The target is a DUF1488 family protein from Noviherbaspirillum.

Target sequence: MANAQTVNARNPGLWISIKINADEFVVLLSDEALRKRFMDQSVGATPRAAYRKHRKLIDEVARRKFLQGCPRPITVGVDDFN

Starting antibody Fv, with VH and VL each numbered sequentially: VH: QVQLVQSGAEVKKPGSSVKVSCKASGGSFSKHAISWVRQAPGQGLEWMGWIIPSQDVTNYAQKFQGRVIITADESSNTAYMELNSLKSEDTAVYYCAKNQKFYSDSSSTFLTLTFGIWGQGTMVTVSS VL: DIVLTQTPLSLPVSLGDQASISCRSSQSLLDSDGDIYLHWYLQKPGQSPKLLIYKVSNRASGVPDRFSGSGSGTDFTLKISRVEAEDLGVYFCSQSYGFESVTFGAGTKLELK

The predicted pose of the binder on its target:
């Protein structure tokens, strides 16, 4: 068995688990994507609140990347939202 | 109903390596974080690192960086922890543990490093 | 690293007593969403640790309601309203802030007088 890719000690973003049919996968939602695309300047904006507010769009992007067979680790970054 | 079953006790000499296995039964672990935690005799708990098998991603505690290798084999539902350059202070019980999730809804969850399921532990004794 | 300091390290009790265990964090465990990543585990003699309470005050499945957790920011308490024999063992607090690392307190041994 080969060792998996080591991430740095800090993981800037949210680790989420998303269901696909009867299965699920874990993905890193980058802090940059949350902050730049989804955390507007309104009062009370937080990373989890931004994810909850935009969950449908974010989860669909994550599912698409998973189903396309993107290389691991699969992340959702700012460039995934055009 | 998931159970984590670990490999048996080992006696090792200083300078050698040990590889402990952790097999999940009654369910899959590949979509979760699996951590390794050790406990020296009469001492507290010390987290060593985690792997997310479905992402092929690891994260190691700084103390063990460079000496620990955590791997997983999804086809056998088994995780492994290898500790190199063993010293007498590495004598401990080594546990694998599966993280708990907090559900945000039926389709997604936030992950945490909160260990809801633990293996039975593997004693590793390092002595001359 | 975040350091967790437990007091006392040993807590002798009689069955039926109330017990209180403190855990202090070297820095706040409150995240921007208002979650606090402080957890409690019980390790009975000869057994693996078991999750008791997560995120300060949430009892894990099957944990009796005589166990309660409280606290804020850096100061946390585990209470047992009426100690039973099955409650004896070592209690560890743990932090998991940021999914990047985990640290544990040194443990508090709950034992009979």
């Amino acid at each position: 068995m080969a060792n998996a890719q080591t991430v740095n000690a800090r993981n800037p973003g949210l680790w989420i688990s998303i269901k696909i049919n009867a299965d699920e996968f874990v993905v890193l939602l980058s802090d940059e994507a949350l902050r730049k695309r989804f955390m507007d300047q309104s009062v009370g904006a937080t990373p989890r609140a931004a994810y909850r507010k935009h969950r449908k769009l974010i989860d669909e992007v994550a599912r698409r990347k998973f189903l396309q067979g993107c290389p691991r680790p699969i992340t959702v970054g700012v460039d995934d939202f055009n | 109903q998931v159970q984590l079953v670990q490999s048996g006790a080992e006696v090792k000499k200083p300078g050698s390596s040990v590889k402990v296995s952790c097999k999940a039964s009654g369910g899959s672990f590949s979509k979760h974080a699996i951590s390794w935690v050790r406990q020296a005799p009469g001492q507290g708990l010390e987290w060593m690192g985690w792997i997310i098998p479905s992402q092929d991603v690891t994260n190691y505690a700084q103390k063990f960086q460079g000496r620990v290798i955590i791997t997983a084999d999804e086809s056998s539902n088994t995780a492994y922890m290898e500790l190199n350059s063993l010293k007498s202070e590495d004598t401990a019980v080594y546990y694998c543990a599966k993280n708990q999730k907090f559900y945000s809804d039926s389709s997604s969850t936030f992950l945490t490093l909160t260990f809801g399921i633990w293996g039975q532990g593997t004693m590793v004794t390092v002595s001359s | 690293d975040i350091v967790l300091t437990q007091t006392p390290l040993s807590l002798p009790v009689s069955l039926g007593d109330q017990a209180s265990i403190s855990c202090r964090s070297s820095q706040s465990l409150l995240d921007s969403d208002g979650d606090i990543y402080l957890h409690w585990y019980l390790q009975k003699p000869g057994q693996s640790p078991k999750l008791l309470i997560y995120k300060v005050s949430n009892r894990a499945s099957g944990v009796p309601d005589r166990f309660s957790g409280s606290g804020s920011g850096t100061d946390f308490t585990l209470k047992i309203s009426r100690v039973e024999a099955e409650d004896l063992g070592v209690y560890f607090c743990s932090q998991s802030y940021g999914f990047e690392s985990v640290t544990f307190g040194a443990g508090t041994k709950l034992e009979l007088k």

All structures and effects described here come from computational prediction, and no binding was measured.

The first step puts leucine in place of VH Gln55 (CDR-H2) and tryptophan in place of VL Asp33 (CDR-L1), and the variant is predicted to bind far worse. Originally, VH Gln55 hydrogen-bonds to the target's backbone at Val26 and Ile74, while VL Asp33 hydrogen-bonds to target Thr46 and rests against Arg48. Losing these polar partners may be costly, but the variant cannot be placed reliably on the target, and neither edit can be singled out.

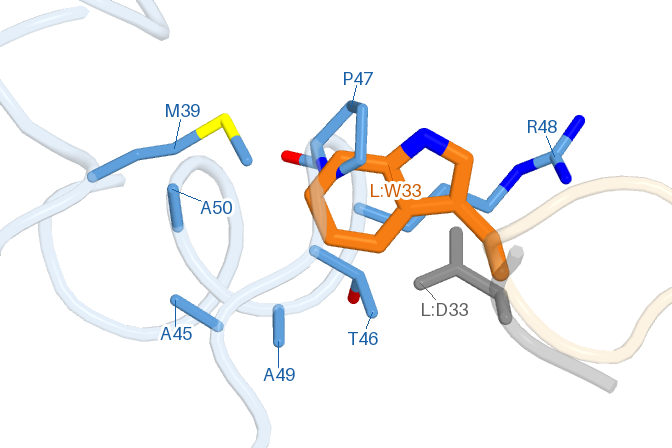
Tryptophan in place of VL Asp33, overlaid on the earlier pose near target Thr46 and Arg48, with the old side chain gray, the new one orange and target residues blue. Each close-up shows one of several predicted models, with close polar atoms joined by dashes; a bond that most other predictions lack is treated as absent in the text.

Valine in place of VH Ser108 (CDR-H3) is expected to make little difference. The serine has no persistent contact, and valine only grazes target Arg52 and Arg55. The pose shifts, costing VH Lys31 its packing against target Asp23 and Glu24. The starting design stays.

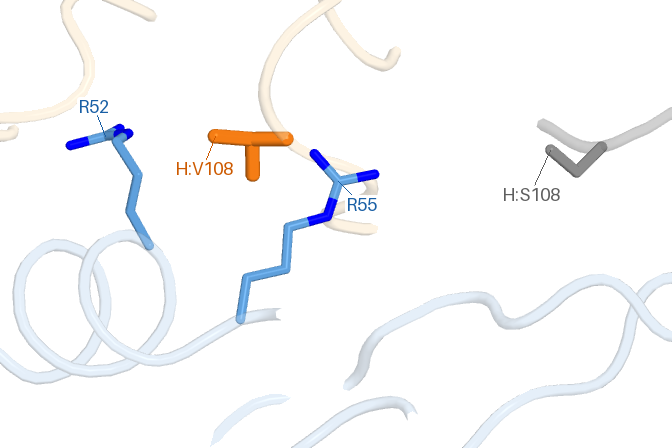
Valine in place of VH Ser108 near target Arg52 and Arg55, with the old binder overlaid on the new pose.

With threonine in place of VH Ser108, predicted binding is again about the same. Its hydroxyl hydrogen-bonds to target Asp59, but VH Glu74 loses a salt bridge with target Arg72, which may offset the gain. The edit is not kept.

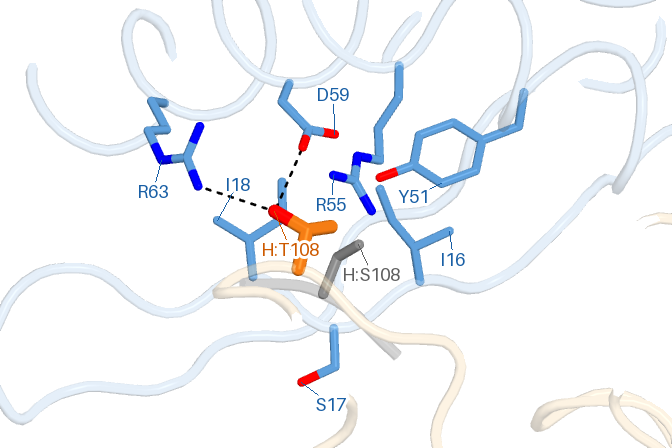
Threonine in place of VH Ser108, with target Tyr51, Arg55 and Asp59.

Tyrosine in place of VH Thr109 (CDR-H3) is predicted to bind better. Both residues pair backbone to backbone with Ser17, in a target strand, but tyrosine also packs against it. Nearby, VH Ser106 and Ser108 gain hydrogen bonds to target Arg55 and Asp59, respectively. The broad ring probably helps seat the loop along the strand. This becomes the best design so far.

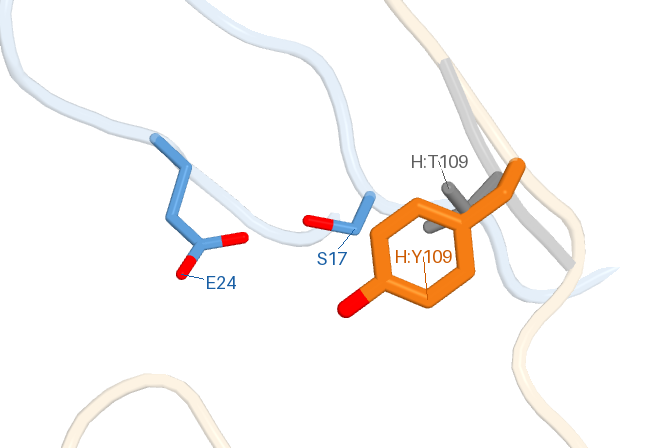
Tyrosine in place of VH Thr109, with target Ser17 and Glu24.

The next step, glutamate in place of VH Gln55, is expected to help. Glutamate retains the hydrogen bond and packing at target Val26, gives up contact with Pro73 and Ile74, and forms a salt bridge with Arg72. The two side chains are similar in size, so the likely advantage is a negative charge beside the arginine. The edit is carried forward along with VH Tyr109.

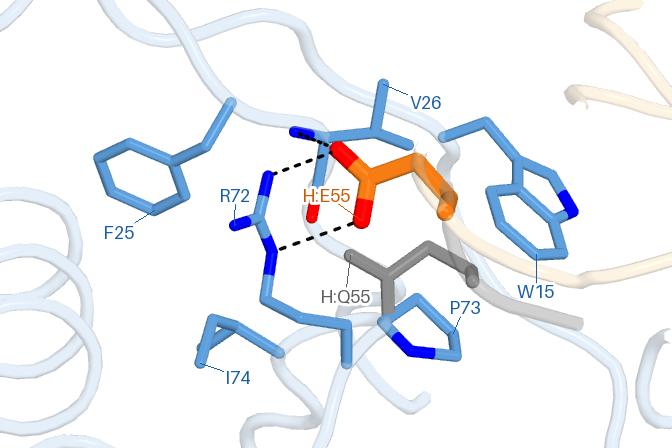
Glutamate in place of VH Gln55, with target Val26, Arg72, Pro73 and Ile74.

Asparagine in place of VH Asp56, together with glutamine in place of VH Ser107, leaves predicted binding essentially unchanged. VH Asn56 still packs against target Ala4 and adds a hydrogen bond to the backbone of Asn3. VH Gln107 preserves the backbone pairing with target Lys19 but lacks the serine's bond to Arg63. Gain and loss may cancel, and neither edit is retained.

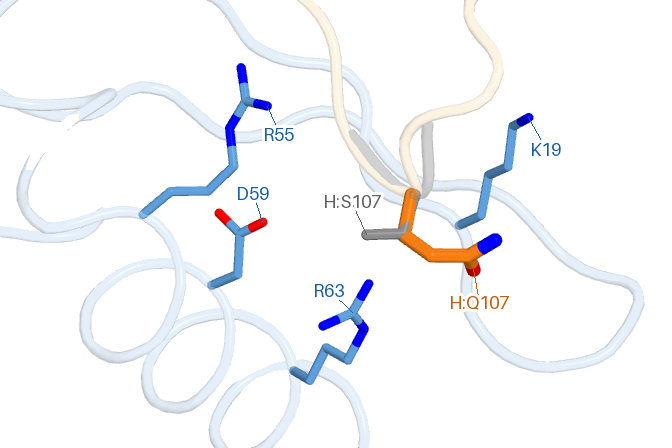
Glutamine in place of VH Ser107, with target Lys19 and Arg63.

Phenylalanine in place of VH Glu55 and methionine in place of VL Ser32 are together expected to hurt badly. The phenylalanine packs against target Phe25 and Val26, but cannot supply the salt bridge to Arg72 or the hydrogen bond to the Val26 backbone. The methionine trades a hydrogen bond to target Thr46 for packing against Ala49. Hydrophobic contact seems a poor substitute for these polar interactions, although the cost cannot be divided between the edits. Both are dropped.

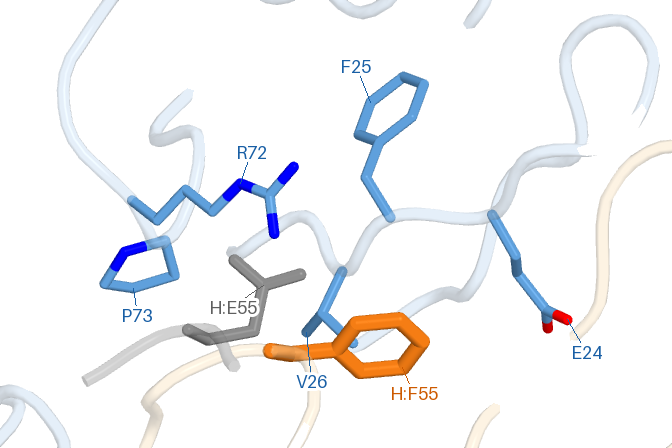
Phenylalanine in place of VH Glu55, with target Phe25, Val26 and Arg72.

A variant with serine in place of VH Asp56 and glutamine in place of VL Asp33 is predicted to bind about as well as the best design so far. VH Ser56 exchanges packing against target Ala4 for backbone pairing with Gln5. VL Gln33 lies against target Arg52, as the aspartate now does, and also reaches Ala49. Neither acidic charge appears essential, but the edits are not adopted.

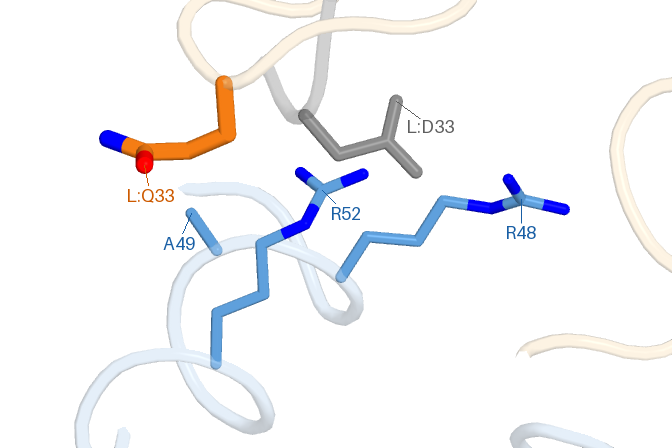
Glutamine in place of VL Asp33, with target Arg48, Ala49 and Arg52.

Glutamine in place of VH Phe102 (CDR-H3), combined with methionine in place of VL Tyr97 (CDR-L3), is predicted to bind better. Neither new residue touches the target consistently, and of the old pair only the tyrosine brushes it, at Arg48. Elsewhere, VH Tyr109 gains packing against target Glu24, while VH Lys101 loses its salt bridge to that residue and VH Ser107 and VL Ser32 lose hydrogen bonds. The contacts do not readily explain the improvement, which may reflect loop shape. Both edits enter the best design so far.

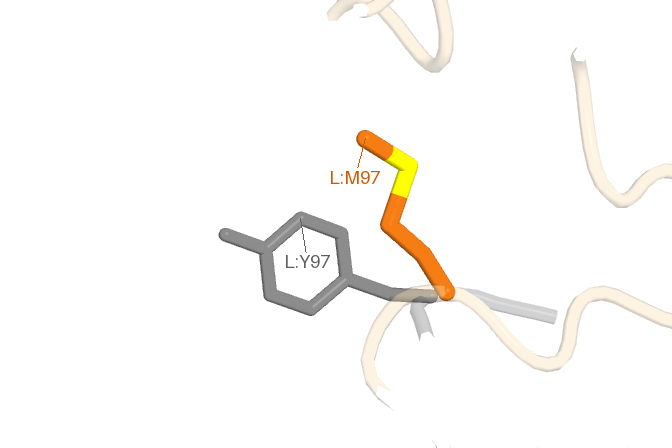
Methionine in place of VL Tyr97, with no target residue close enough to be drawn.

No appreciable change is predicted for valine in place of VH Thr58 (CDR-H2). Threonine pairs with the target's backbone at Gln5 and Val7 and makes further hydrogen bonds to Gln5 and Thr6. Valine keeps only the backbone pairing and adds packing against target Ala4, suggesting that the hydroxyl is dispensable. Threonine stays.

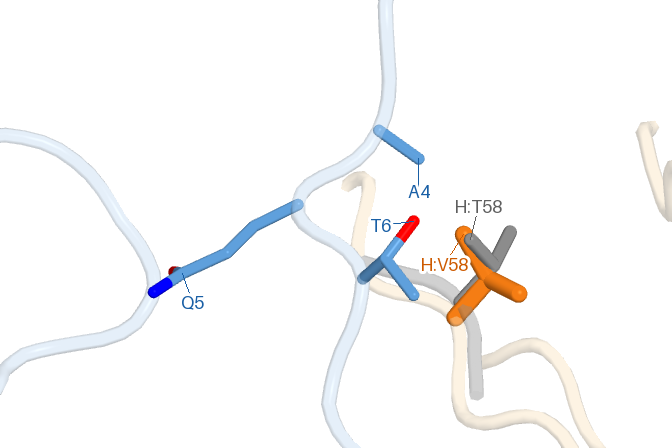
Valine in place of VH Thr58, with target Ala4, Gln5 and Thr6.

Aspartate in place of VH Ser107 is expected neither to help nor to hurt. The backbone pairing with target Lys19 persists, and VH Ser108 gains a backbone hydrogen bond to target Arg55. The carboxylate forms no salt bridge, so this position seems to act mainly through its backbone. The serine is retained.

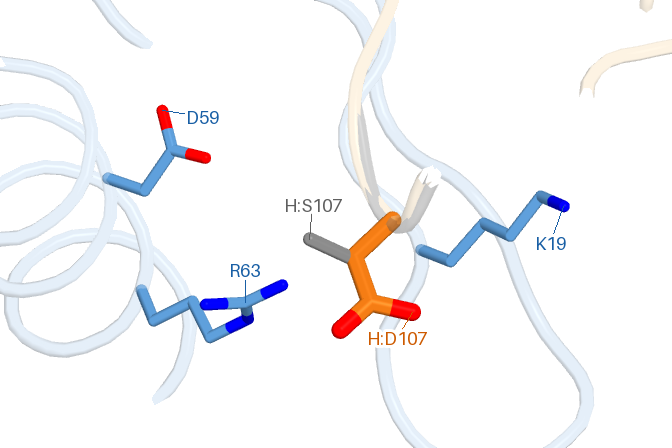
Aspartate in place of VH Ser107, with target Lys19, Asp59 and Arg63.

Valine in place of VH Thr58, now with serine in place of VL Gly34, has a neutral predicted effect. This time the valine pairs with the target's backbone at Val7 and Ala9 instead of Gln5 and Val7, and packs against Thr6 and Asn8. The target's N-terminal segment may therefore be able to slide along CDR-H2. VL Ser34, like the glycine, makes no lasting contact. Neither edit is kept.

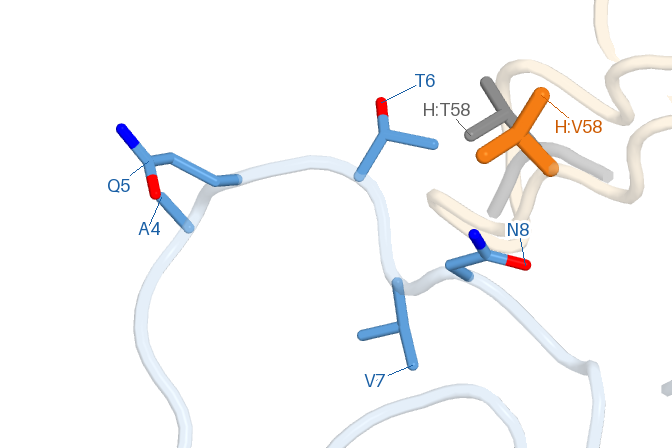
Valine in place of VH Thr58, with target Thr6, Val7 and Asn8.

With lysine in place of VH Tyr109, the design is predicted to bind much worse. Backbone pairing with target Ser17 survives, but the packing against Ser17 and Glu24 disappears, as does a hydrogen bond the tyrosine now makes to Glu24. Lysine instead forms a salt bridge with target Asp59, close to the like charge of Arg63. The pose shifts, and VH Lys31 loses its salt bridge with target Asp23. The new ion pair apparently cannot repay these losses, and tyrosine stays.

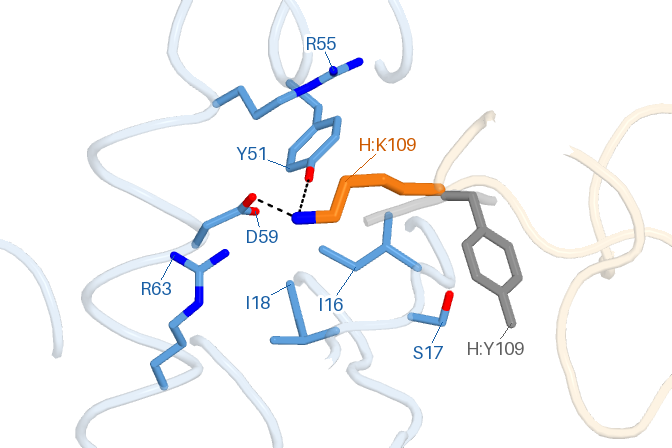
Lysine in place of VH Tyr109, with target Ser17, Asp59 and Arg63.

Restoring tyrosine in place of VL Met97 barely alters predicted binding. The ring packs against target Arg48, where methionine makes no regular contact, yet brings no evident benefit. This points to VH Gln102 as the likelier source of the earlier paired improvement. Methionine remains.

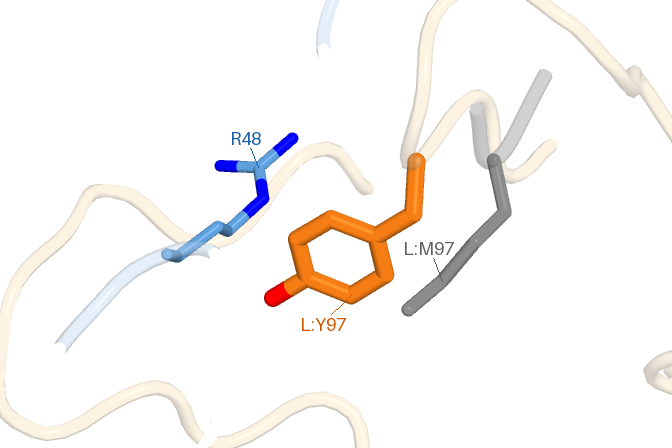
Tyrosine in place of VL Met97, with target Arg48.

Aspartate in place of VH Tyr109 is expected to hurt. It keeps the backbone pairing with target Ser17 but none of the tyrosine's other contacts. VH Lys101 regains its salt bridge with target Glu24, while VH Glu55 loses its hydrogen bond to target Val26 and VL Glu100 lets go of target Trp15. Threonine, lysine and aspartate all fall short of tyrosine here, plausibly because none covers the strand as the ring does. The edit is discarded.

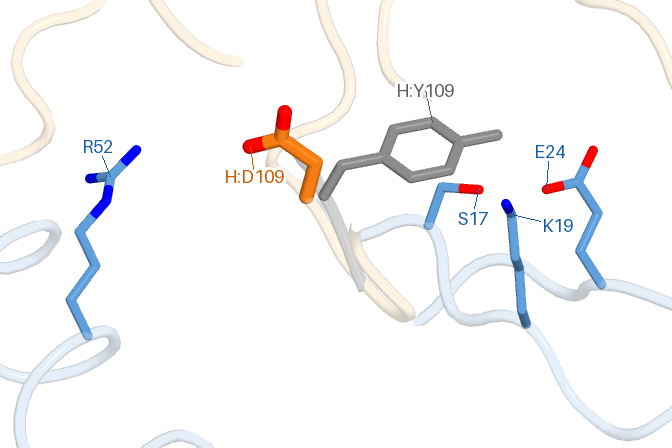
Aspartate in place of VH Tyr109, with target Ser17, Lys19 and Glu24.

A design with leucine in place of both VL Gly98 and VL Phe99 (CDR-L3) is predicted to bind worse. VL Leu98 only skims target Arg48, as the glycine does, and VL Leu99 still packs against target Trp15. However, VL Glu100 loses its hydrogen bond and packing with Trp15, and VH Phe110 loses contact with target Ile16. Either the loss of glycine's flexibility or the loss of the aromatic ring could disturb the fit. Neither edit is carried forward.

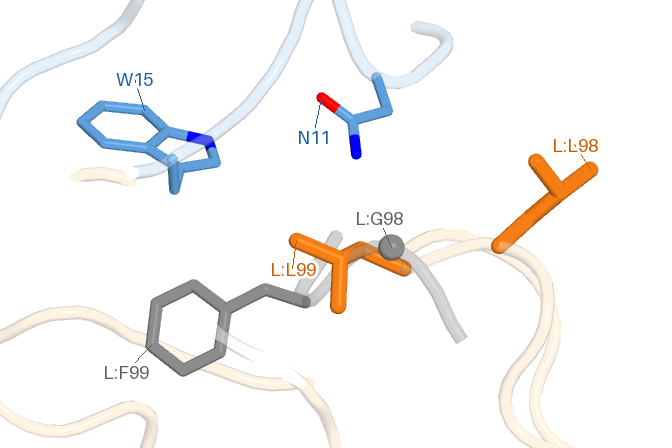
Leucine in place of VL Gly98 and VL Phe99, with target Asn11 and Trp15.

Tyrosine in place of VH Phe110 (CDR-H3) is expected to hurt severely. Phenylalanine sits between Ile16 on the target's strand and Arg48, Tyr51 and Arg52 on its helix. Tyrosine adds a hydrogen bond to the Arg48 backbone but no longer packs against Arg52. Elsewhere, VH Tyr109 loses packing with target Glu24, and VH Glu55 and VL Glu100 lose hydrogen bonds. The site may be too snug to take a hydroxyl without unsettling the interface, and phenylalanine is kept.

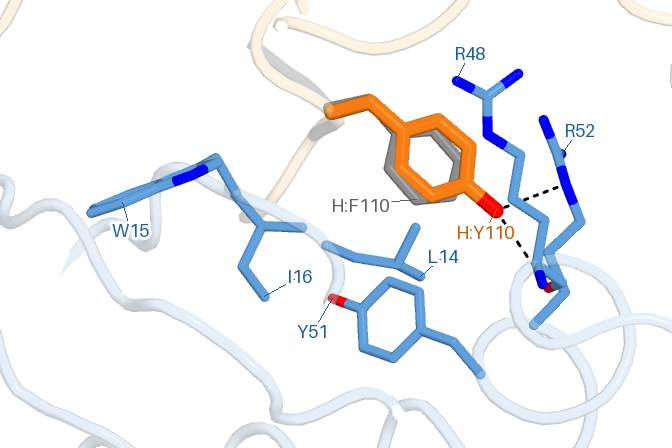
Tyrosine in place of VH Phe110, with target Ile16, Arg48, Tyr51 and Arg52.

The best design overall carries VH Glu55, VH Gln102, VH Tyr109 and VL Met97. It has a confidently modelled interface and is predicted to bind far better than the starting design.

Final sequence: VH: QVQLVQSGAEVKKPGSSVKVSCKASGGSFSKHAISWVRQAPGQGLEWMGWIIPSEDVTNYAQKFQGRVIITADESSNTAYMELNSLKSEDTAVYYCAKNQKQYSDSSSYFLTLTFGIWGQGTMVTVSS VL: DIVLTQTPLSLPVSLGDQASISCRSSQSLLDSDGDIYLHWYLQKPGQSPKLLIYKVSNRASGVPDRFSGSGSGTDFTLKISRVEAEDLGVYFCSQSMGFESVTFGAGTKLELK

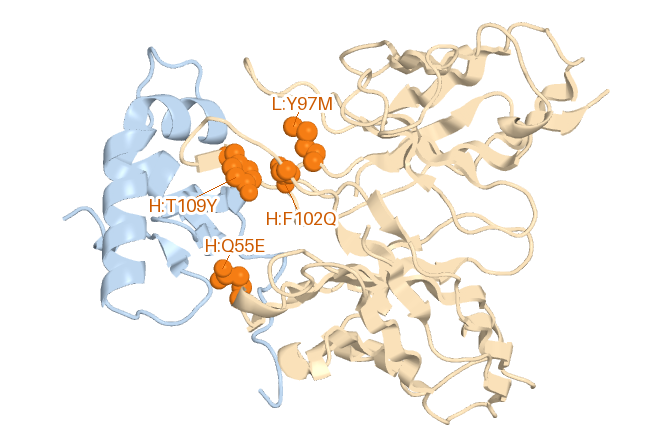
The final complex, with the target pale blue, the binder pale orange and side chains that differ from the start as orange spheres.

For this target, the predictions favor a CDR-H3 whose backbone pairs with the strand at Trp15, Ser17 and Lys19, through VH Leu111, Tyr109 and Ser107, respectively. Tyrosine is preferred at VH 109, lying across target Ser17 and Glu24, and phenylalanine at VH 110, between strand and helix. In CDR-H2, glutamate at VH 55 is favored for meeting both target Arg72 and the Val26 backbone. Glutamine at VH 102 probably helps indirectly.

The modelled interface also surrounds target Trp15 with VH Trp50, VH Leu111, VL Phe99 and VL Glu100, and pairs VL Asp31 with target Arg48 and VH Lys31 with target Asp23, although none of these residues was varied alone. VH 56, 58, 107 and 108 and VL 97 tolerate the substitutions tried without predicted gain.

The predictions argue against lysine or aspartate at VH 109 and against a hydroxyl on the ring at VH 110. Less conclusively, because the edits came in pairs, they disfavor hydrophobic residues at VH 55 accompanied by bulky ones at VL 32 or 33, and leucines at VL 98 and 99.